The target was a bacterial metallo-beta-lactamase domain-containing protein.

Target sequence: MIAHLTPGHTKGCTTWTTKIRDGKKIYDVVFVGSQSVLDYKFVGQESYPGITSDFERSFALLNHLPCDIFLASHGSFFHFVKKHEGLLRGDANAFIDPDGYKTYLRESEHEFRNKVAQQKTAQK

Starting binder: MEIEFDPDIAYEEAEKIEKEEMAYDPETLEEVLDLFQAILLAKAKNTKDLIRYYKYFQKIKRKLQ

Co-folded model of the target and the binder:
């Protein structure tokens, strides 16, 4: 298990990676630290010094992580209930979802950039 | 940035926090719970155990909150 510092949501937000063997296949697993963008201040007096640059660096790092299976602190972030139902119905690949990982990151980054852009527009 | 994670060191830190009774701080609690989940997931040898350990910790986390 490898720790990657991915701050922004909290100063100590961390993403964890490991490799897992299932038969002949080796899967890249990412337990992604939350990328939720709350009501932070990004422009002017930041909610904490460096939060804006932290989010930017964290997205850059996360986008380069290989991922077959992503998990998160909240099951809803990766659709755990639906995937688990698929597993119980016999879909052994229900949790293999690299496109879902990319989508989660893209949507989170879009929210971040929108908030930054909105705050820049409000700045005099 | 990548940091090599040592499960034995992380386990010892988790035990220390539990013994000292955690102070209320929502950000620290979130980070500590994610650390505990990562430690448990590190024990998984296959995808079945990965999902089983994830479920188990989610149940514990709900009881702590």
């Amino acid at each position: 298990m490898i720790a990657h510092l991915t701050p922004g949501h909290t100063k100590g937000c961390t993403t964890w990676t490991t490799k897992i063997r299932d038969g002949k296949k080796i899967y890249d697993v990412v337990f992604v630290g939350s990328q939720s963008v709350l009501d932070y201040k990004f422009v002017g007096q930041e909610s904490y010094p460096g939060i804006t640059s932290d989010f930017e660096r964290s997205f850059a790092l996360l986008n380069h992580l290989p991922c077959d299976i992503f998990l998160a602190s909240h099951g809803s972030f990766f659709h755990f209930v639906k995937k688990h139902e698929g597993l119980l119905r016999g879909d052994a690949n229900a949790f293999i979802d690299p496109d879902g990982y990319k989508t989660y990151l893209r949507e989170s980054e879009h929210e971040f950039r929108n908030k930054v852009a909105q705050q820049k527009t409000a700045q005099k | 940035m990548e940091i090599e994670f040592d499960p034995d060191i992380a386990y010892e830190e988790a035990e220390k926090i539990e013994k000292e009774e955690m102070a209320y701080d929502p950000e620290t609690l979130e980070e500590v719970l994610d650390l505990f989940q990562a430690i448990l997931l590190a024990k998984a040898k296959n995808t079945k155990d990965l999902i089983r350990y994830y479920k188990y910790f989610q149940k514990i986390k709900r009881k702590l909150q």

Every structure and outcome described here was predicted by computation, and none was measured in a laboratory.

## Mutant 1: E30A+I51R

In the starting binder, E30 hydrogen-bonded to target H9, and I51, in helix 3, lay against target F80 and F95. Replacing both gave a large predicted loss. The mutant could not be placed reliably on the target. Putting a charge among aromatic rings was probably costly, although removing the hydrogen bond may also have mattered.

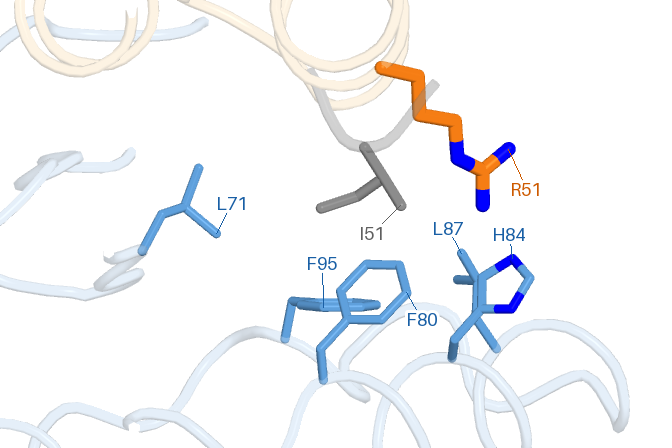
I51R overlaid on the earlier pose, with the old side chain gray, the new one orange, and target residues including F80 and F95 blue. Dashes in these pictures mark polar contacts in a single prediction; the text goes by what most predictions agree on, which may be fewer bonds.

## Mutant 2: D34H+K61E

Binder D34, in helix 2, touched target F31, while K61, in helix 3, hydrogen-bonded to the backbone of target S73. The predicted loss was large. Both new residues only grazed the target, and binder Q58 also lost its bond to S73. Unlike lysine, glutamate cannot donate a hydrogen bond to a backbone carbonyl, which may explain part of the damage.

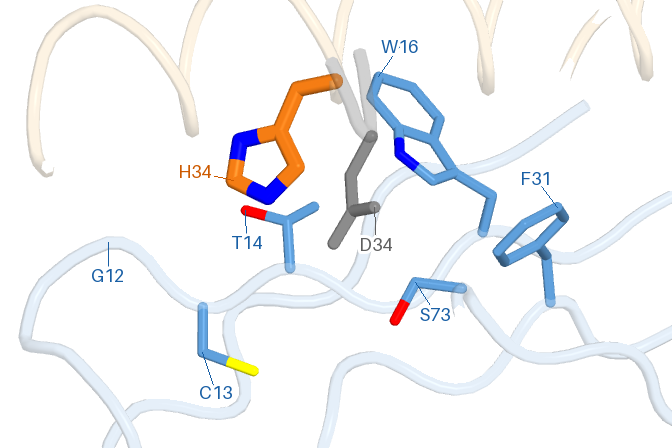
D34H near target T14, W16 and F31.

## Mutant 3: L35Y+A44Y

Tyrosines replaced binder L35, which rested on target W16, and the loop residue A44, which brushed target I20. A large predicted loss followed, with no dependable binding arrangement. One or both rings may have been too bulky.

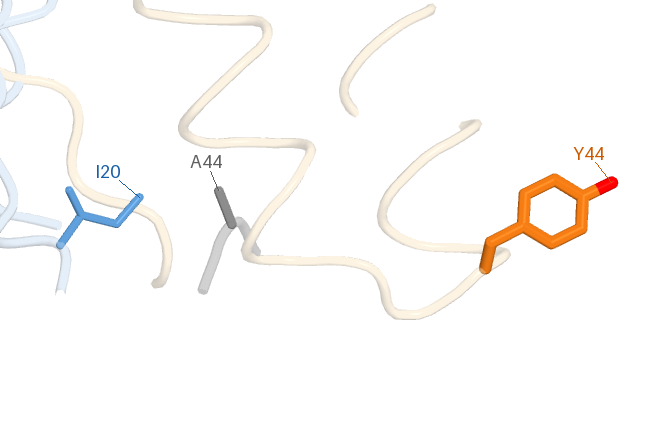
A44Y overlaid on the earlier pose, beside target I20.

## Mutant 4: E2N+L35M

Binder E2, in strand 1, lightly touched target I2, and L35, in helix 2, met target W16. This pair produced a predicted loss. Asparagine made no lasting contact, and methionine still reached W16. The binder gained contacts with target D22, but its L41 left target F31. Flexible methionine perhaps seated helix 2 less well than leucine.

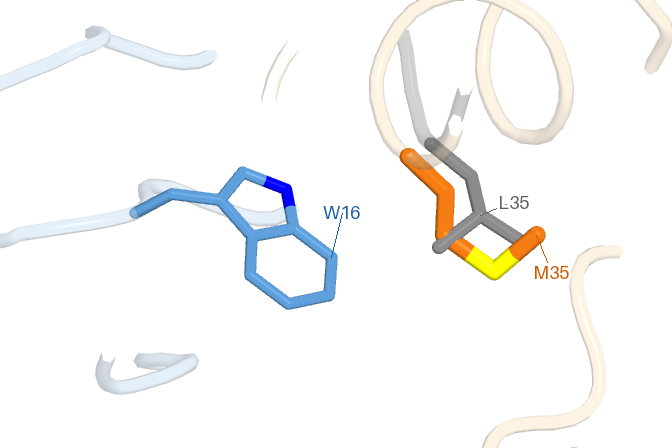
L35M beside target W16.

## Mutant 5: Y54F+K61E

Binder Y54 lay against target F78 and F80 and hydrogen-bonded to the backbone of target A72 and G75; binder K61 bonded to target S73. The result was a large predicted loss, and no reliable complex emerged. Each substitution removed a hydrogen-bond donor, suggesting that this target loop needed polar partners.

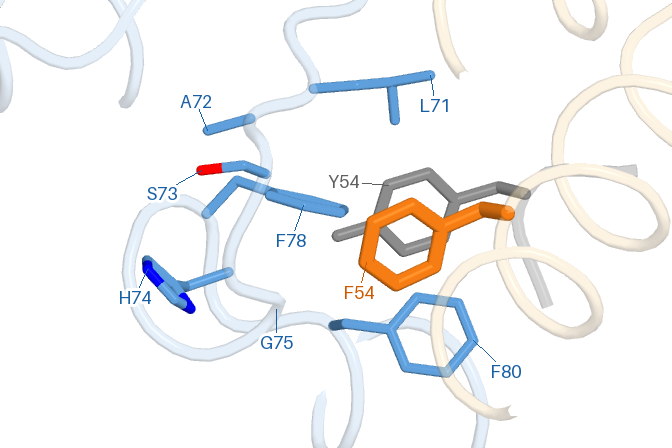
Y54F among target A72, G75, F78 and F80.

## Mutant 6: A38V+L41Y

In binder helix 2, A38 sat against target W16 and F31, and L41 against target F31 and L71. Enlarging both brought a large predicted loss. The binder's placement became uncertain, plausibly because the extra bulk held the helix off the surface.

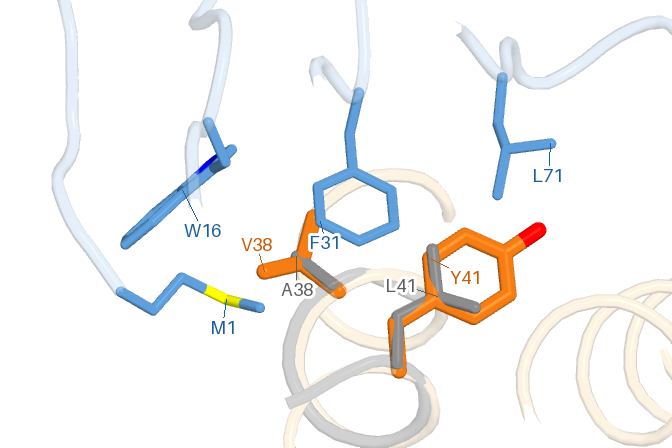
A38V+L41Y with target M1, W16, F31 and L71.

## Mutant 7: E20K+T47I

Binder E20, in helix 1, had no stable target contact. T47, in helix 3, hydrogen-bonded to target D22 and touched target Y27. The mutant showed a predicted gain and replaced the starting binder as the best design so far.

Binder I47 bonded to D22 through its backbone, kept Y27 and added target I69. Elsewhere, binder E27 reached target K11, and binder I51 reached target L87. Since K20 made no steady contact, better hydrophobic packing at position 47 was the likelier cause, though it was not tested alone.

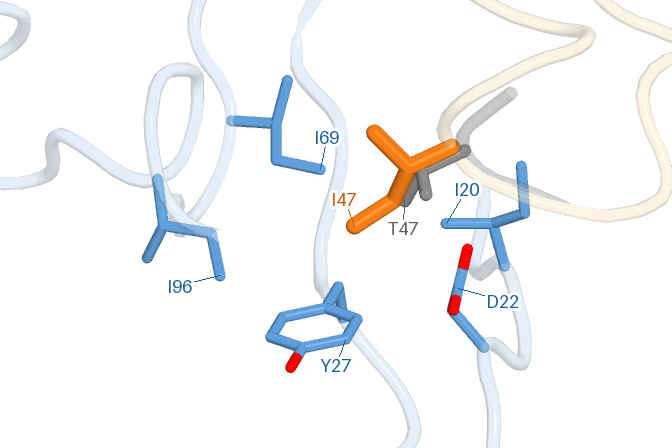
T47I near target D22, Y27 and I69.

## Mutant 8: A10S+E18M

Neither binder A10, in a loop, nor E18, in helix 1, consistently touched the target. Changing them yielded a predicted gain, and both substitutions were carried forward.

Binder S10 remained uninvolved, but M18 settled against target T14 and W16. In strand 1, binder E2 met target I2 and H4, and binder I3 paired its backbone with target A3. Some contacts made by binder E27 and L41 disappeared. Methionine suits a tryptophan surface better than charged glutamate does, and may have helped the strand dock.

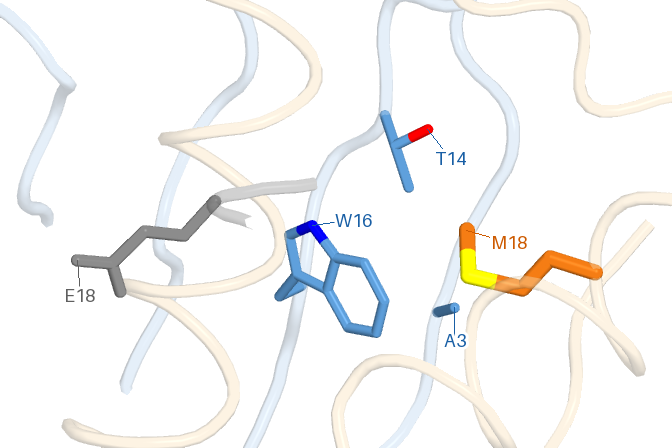
E18M near target A3, T14 and W16, with the old binder overlaid on the new pose.

## Mutant 9: M22Y+D34Y

Binder loop residue M22 covered target A3, H4 and L5, while binder D34 now only skimmed target W16, F31 and S73. The two tyrosines caused a predicted loss. Both found hydrogen bonds to the target backbone, Y22 at K11 and C13 and Y34 at S34. However, binder Y24 and D25 left target G12, and binder E4 left target I2. The new bonds apparently did not repay the disruption.

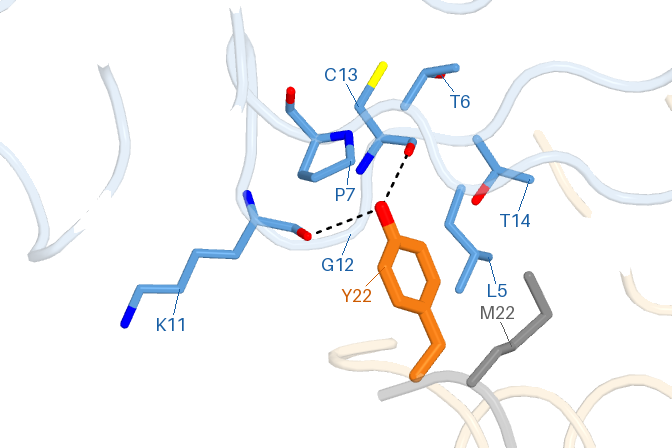
M22Y near target L5, K11, G12 and C13.

## Mutant 10: E31N+L50M

Binder E31 hydrogen-bonded to target T10 and G12, and binder L50 nestled among target I20, V29 and L71. The prediction was essentially unchanged, so the pair was not kept. Asparagine retained the T10 bond but not the G12 bond, while methionine preserved the hydrophobic contacts and added target I69. Both positions seemed to tolerate similar chemistry, unless opposing effects cancelled.

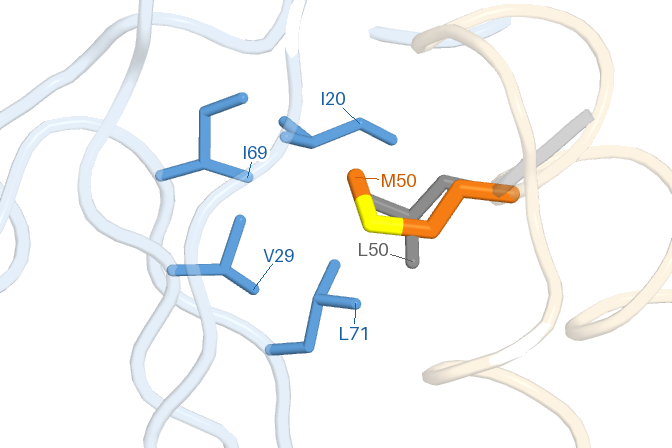
L50M among target I20, V29, I69 and L71.

## Mutant 11: A23G+T28N

Binder loop residues A23 and T28 made glancing contacts with target L5 and T10, respectively. A predicted gain made this mutant the best design so far. Glycine only brushed target G12, asparagine still grazed T10, and binder Y24 and D25 lost their G12 contacts. The contacts did not explain the gain.

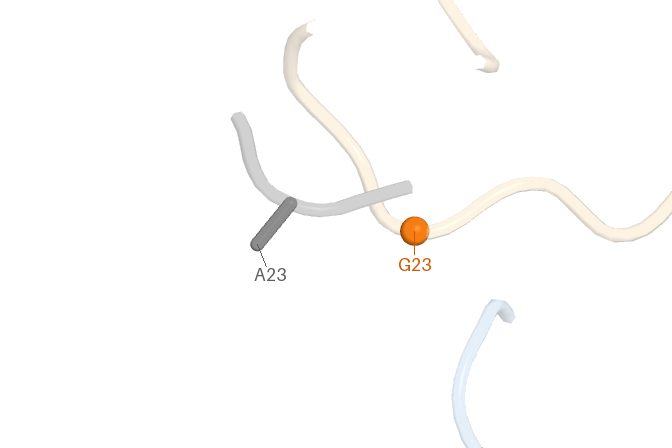
A23G, with no target residue near enough to show.

## Mutant 12: E30T+I47H

Binder E30 bonded to target H9, and binder I47 touched target D22, Y27 and I69. Their replacement led to a predicted loss. Threonine gave up H9, and histidine touched only D22, without the backbone hydrogen bond. Either change could have been responsible, and a new contact between binder L50 and target I69 apparently did not compensate.

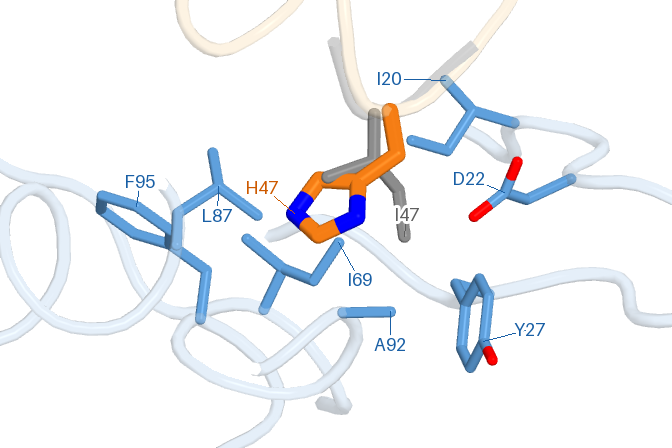
I47H near target D22, Y27 and I69.

## Mutant 13: A38S+L41F

Binder A38 faced target W16 and F31, and binder L41 also touched F31. Here the predicted loss was large. Serine hydrogen-bonded to W16 but left F31, while phenylalanine reached target F31 and L71. Binder I47 and Y54 lost bonds to target D22 and A72, and binder L50 left L71. Crowding under helix 2 may have displaced helix 3.

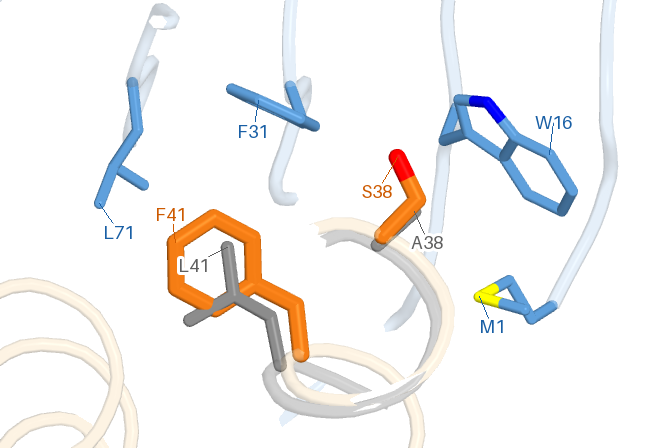
A38S+L41F with target M1, W16, F31 and L71.

## Mutant 14: E2M+I47R

Binder E2 lay against target I2 and H4, and binder I47 against target D22, Y27 and I69. The predicted outcome was neutral, and neither substitution was retained. Both new residues preserved the old contacts, and arginine added a salt bridge to D22 and hydrogen bonds to target A92 and N93. Its long stem probably stood in for isoleucine, while the cost of ordering and desolvating it may have offset the added bonds.

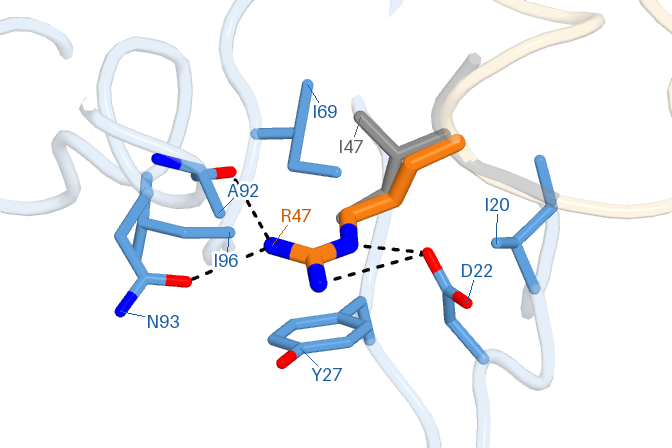
I47R near target D22, Y27, I69, A92 and N93.

## Mutant 15: A38G+A42V

In binder helix 2, A38 contacted target W16 and F31, and A42 contacted target M1. The mutant suffered a large predicted loss. Valine still met M1, but glycine scarcely reached W16 and lost F31. Removing alanine's methyl group likely cost both close packing and helix stability, though valine's bulk could have contributed.

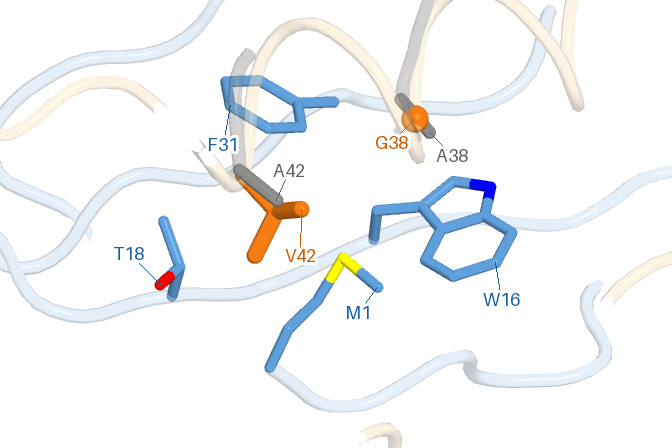
A38G+A42V with target M1, W16, T18 and F31.

## Mutant 16: L35I+K48I

Binder L35 rested on target W16, whereas K48, in helix 3, hardly reached target D22. A predicted loss resulted. The isoleucines kept these contacts, and binder Y24 and D25 regained target G12, but binder E30 lost target H9 and binder A38 lost target F31. Isoleucine branches close to the backbone and may have shifted helix 2.

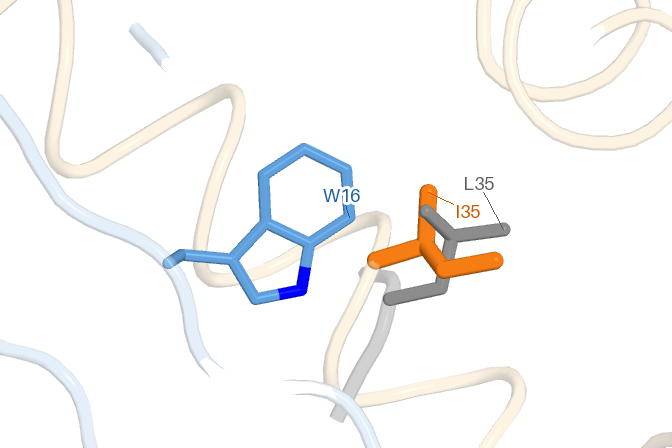
L35I beside target W16.

## Mutant 17: I3L+I51V

Binder I3 paired its backbone with target A3, and binder I51 touched target F80 and F95. The prediction stayed about level, and the pair was not adopted. Leucine preserved the pairing, while valine kept both rings and added target L87. These conservative substitutions apparently maintained what each site needed.

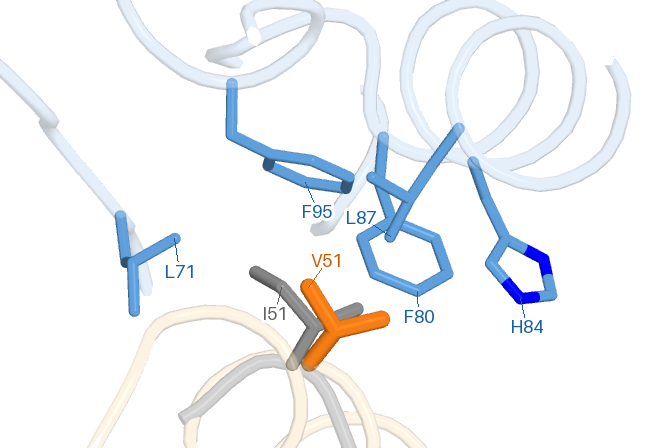
I51V among target F80, L87 and F95.

## What the predictions favored

The best design overall was mutant 11, carrying A10S+E18M+E20K+A23G+T28N+T47I. It showed a large predicted gain over the start, with a confidently modelled interface.

Final binder: MEIEFDPDISYEEAEKIMKKEMGYDPENLEEVLDLFQAILLAKAKNIKDLIRYYKYFQKIKRKLQ

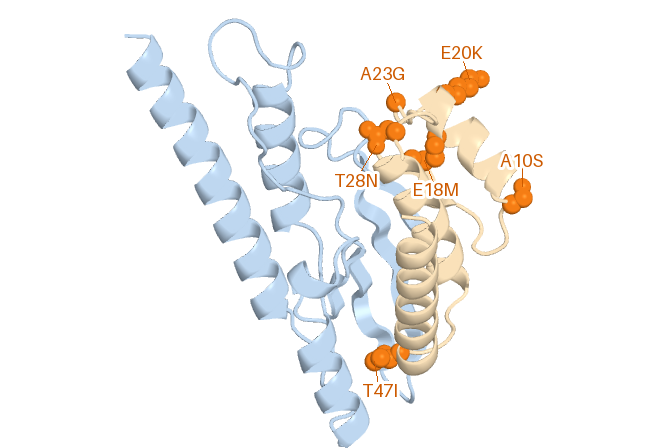
The final complex, with the target pale blue, the binder pale orange and the substituted side chains as orange spheres.

The predictions favored close hydrophobic packing around target W16 and F31, supplied by binder F5, M18, L35, A38 and L41. Every mutant that altered L35, A38 or L41 lost ground, although each carried two substitutions. Alongside this patch, binder M1, I3 and F5 paired their backbones with the target's first strand, and binder E30 and E31 offered polar partners to target H9, T10 and G12.

In binder helix 3, the predictions favored a side chain at position 47 that reached target Y27 and I69, as isoleucine and arginine did. They also favored leucine or methionine at 50, isoleucine or valine at 51, and the hydrogen-bond donors Y54, Q58 and K61 facing the target backbone from A72 to G75.

The predictions argued against aromatic residues at binder positions 22, 34, 35 and 41, replacing alanine at 38, burying a charge at 51, and removing the donors at 54 and 61. Extra hydrogen bonds brought no predicted gain when existing packing was disturbed.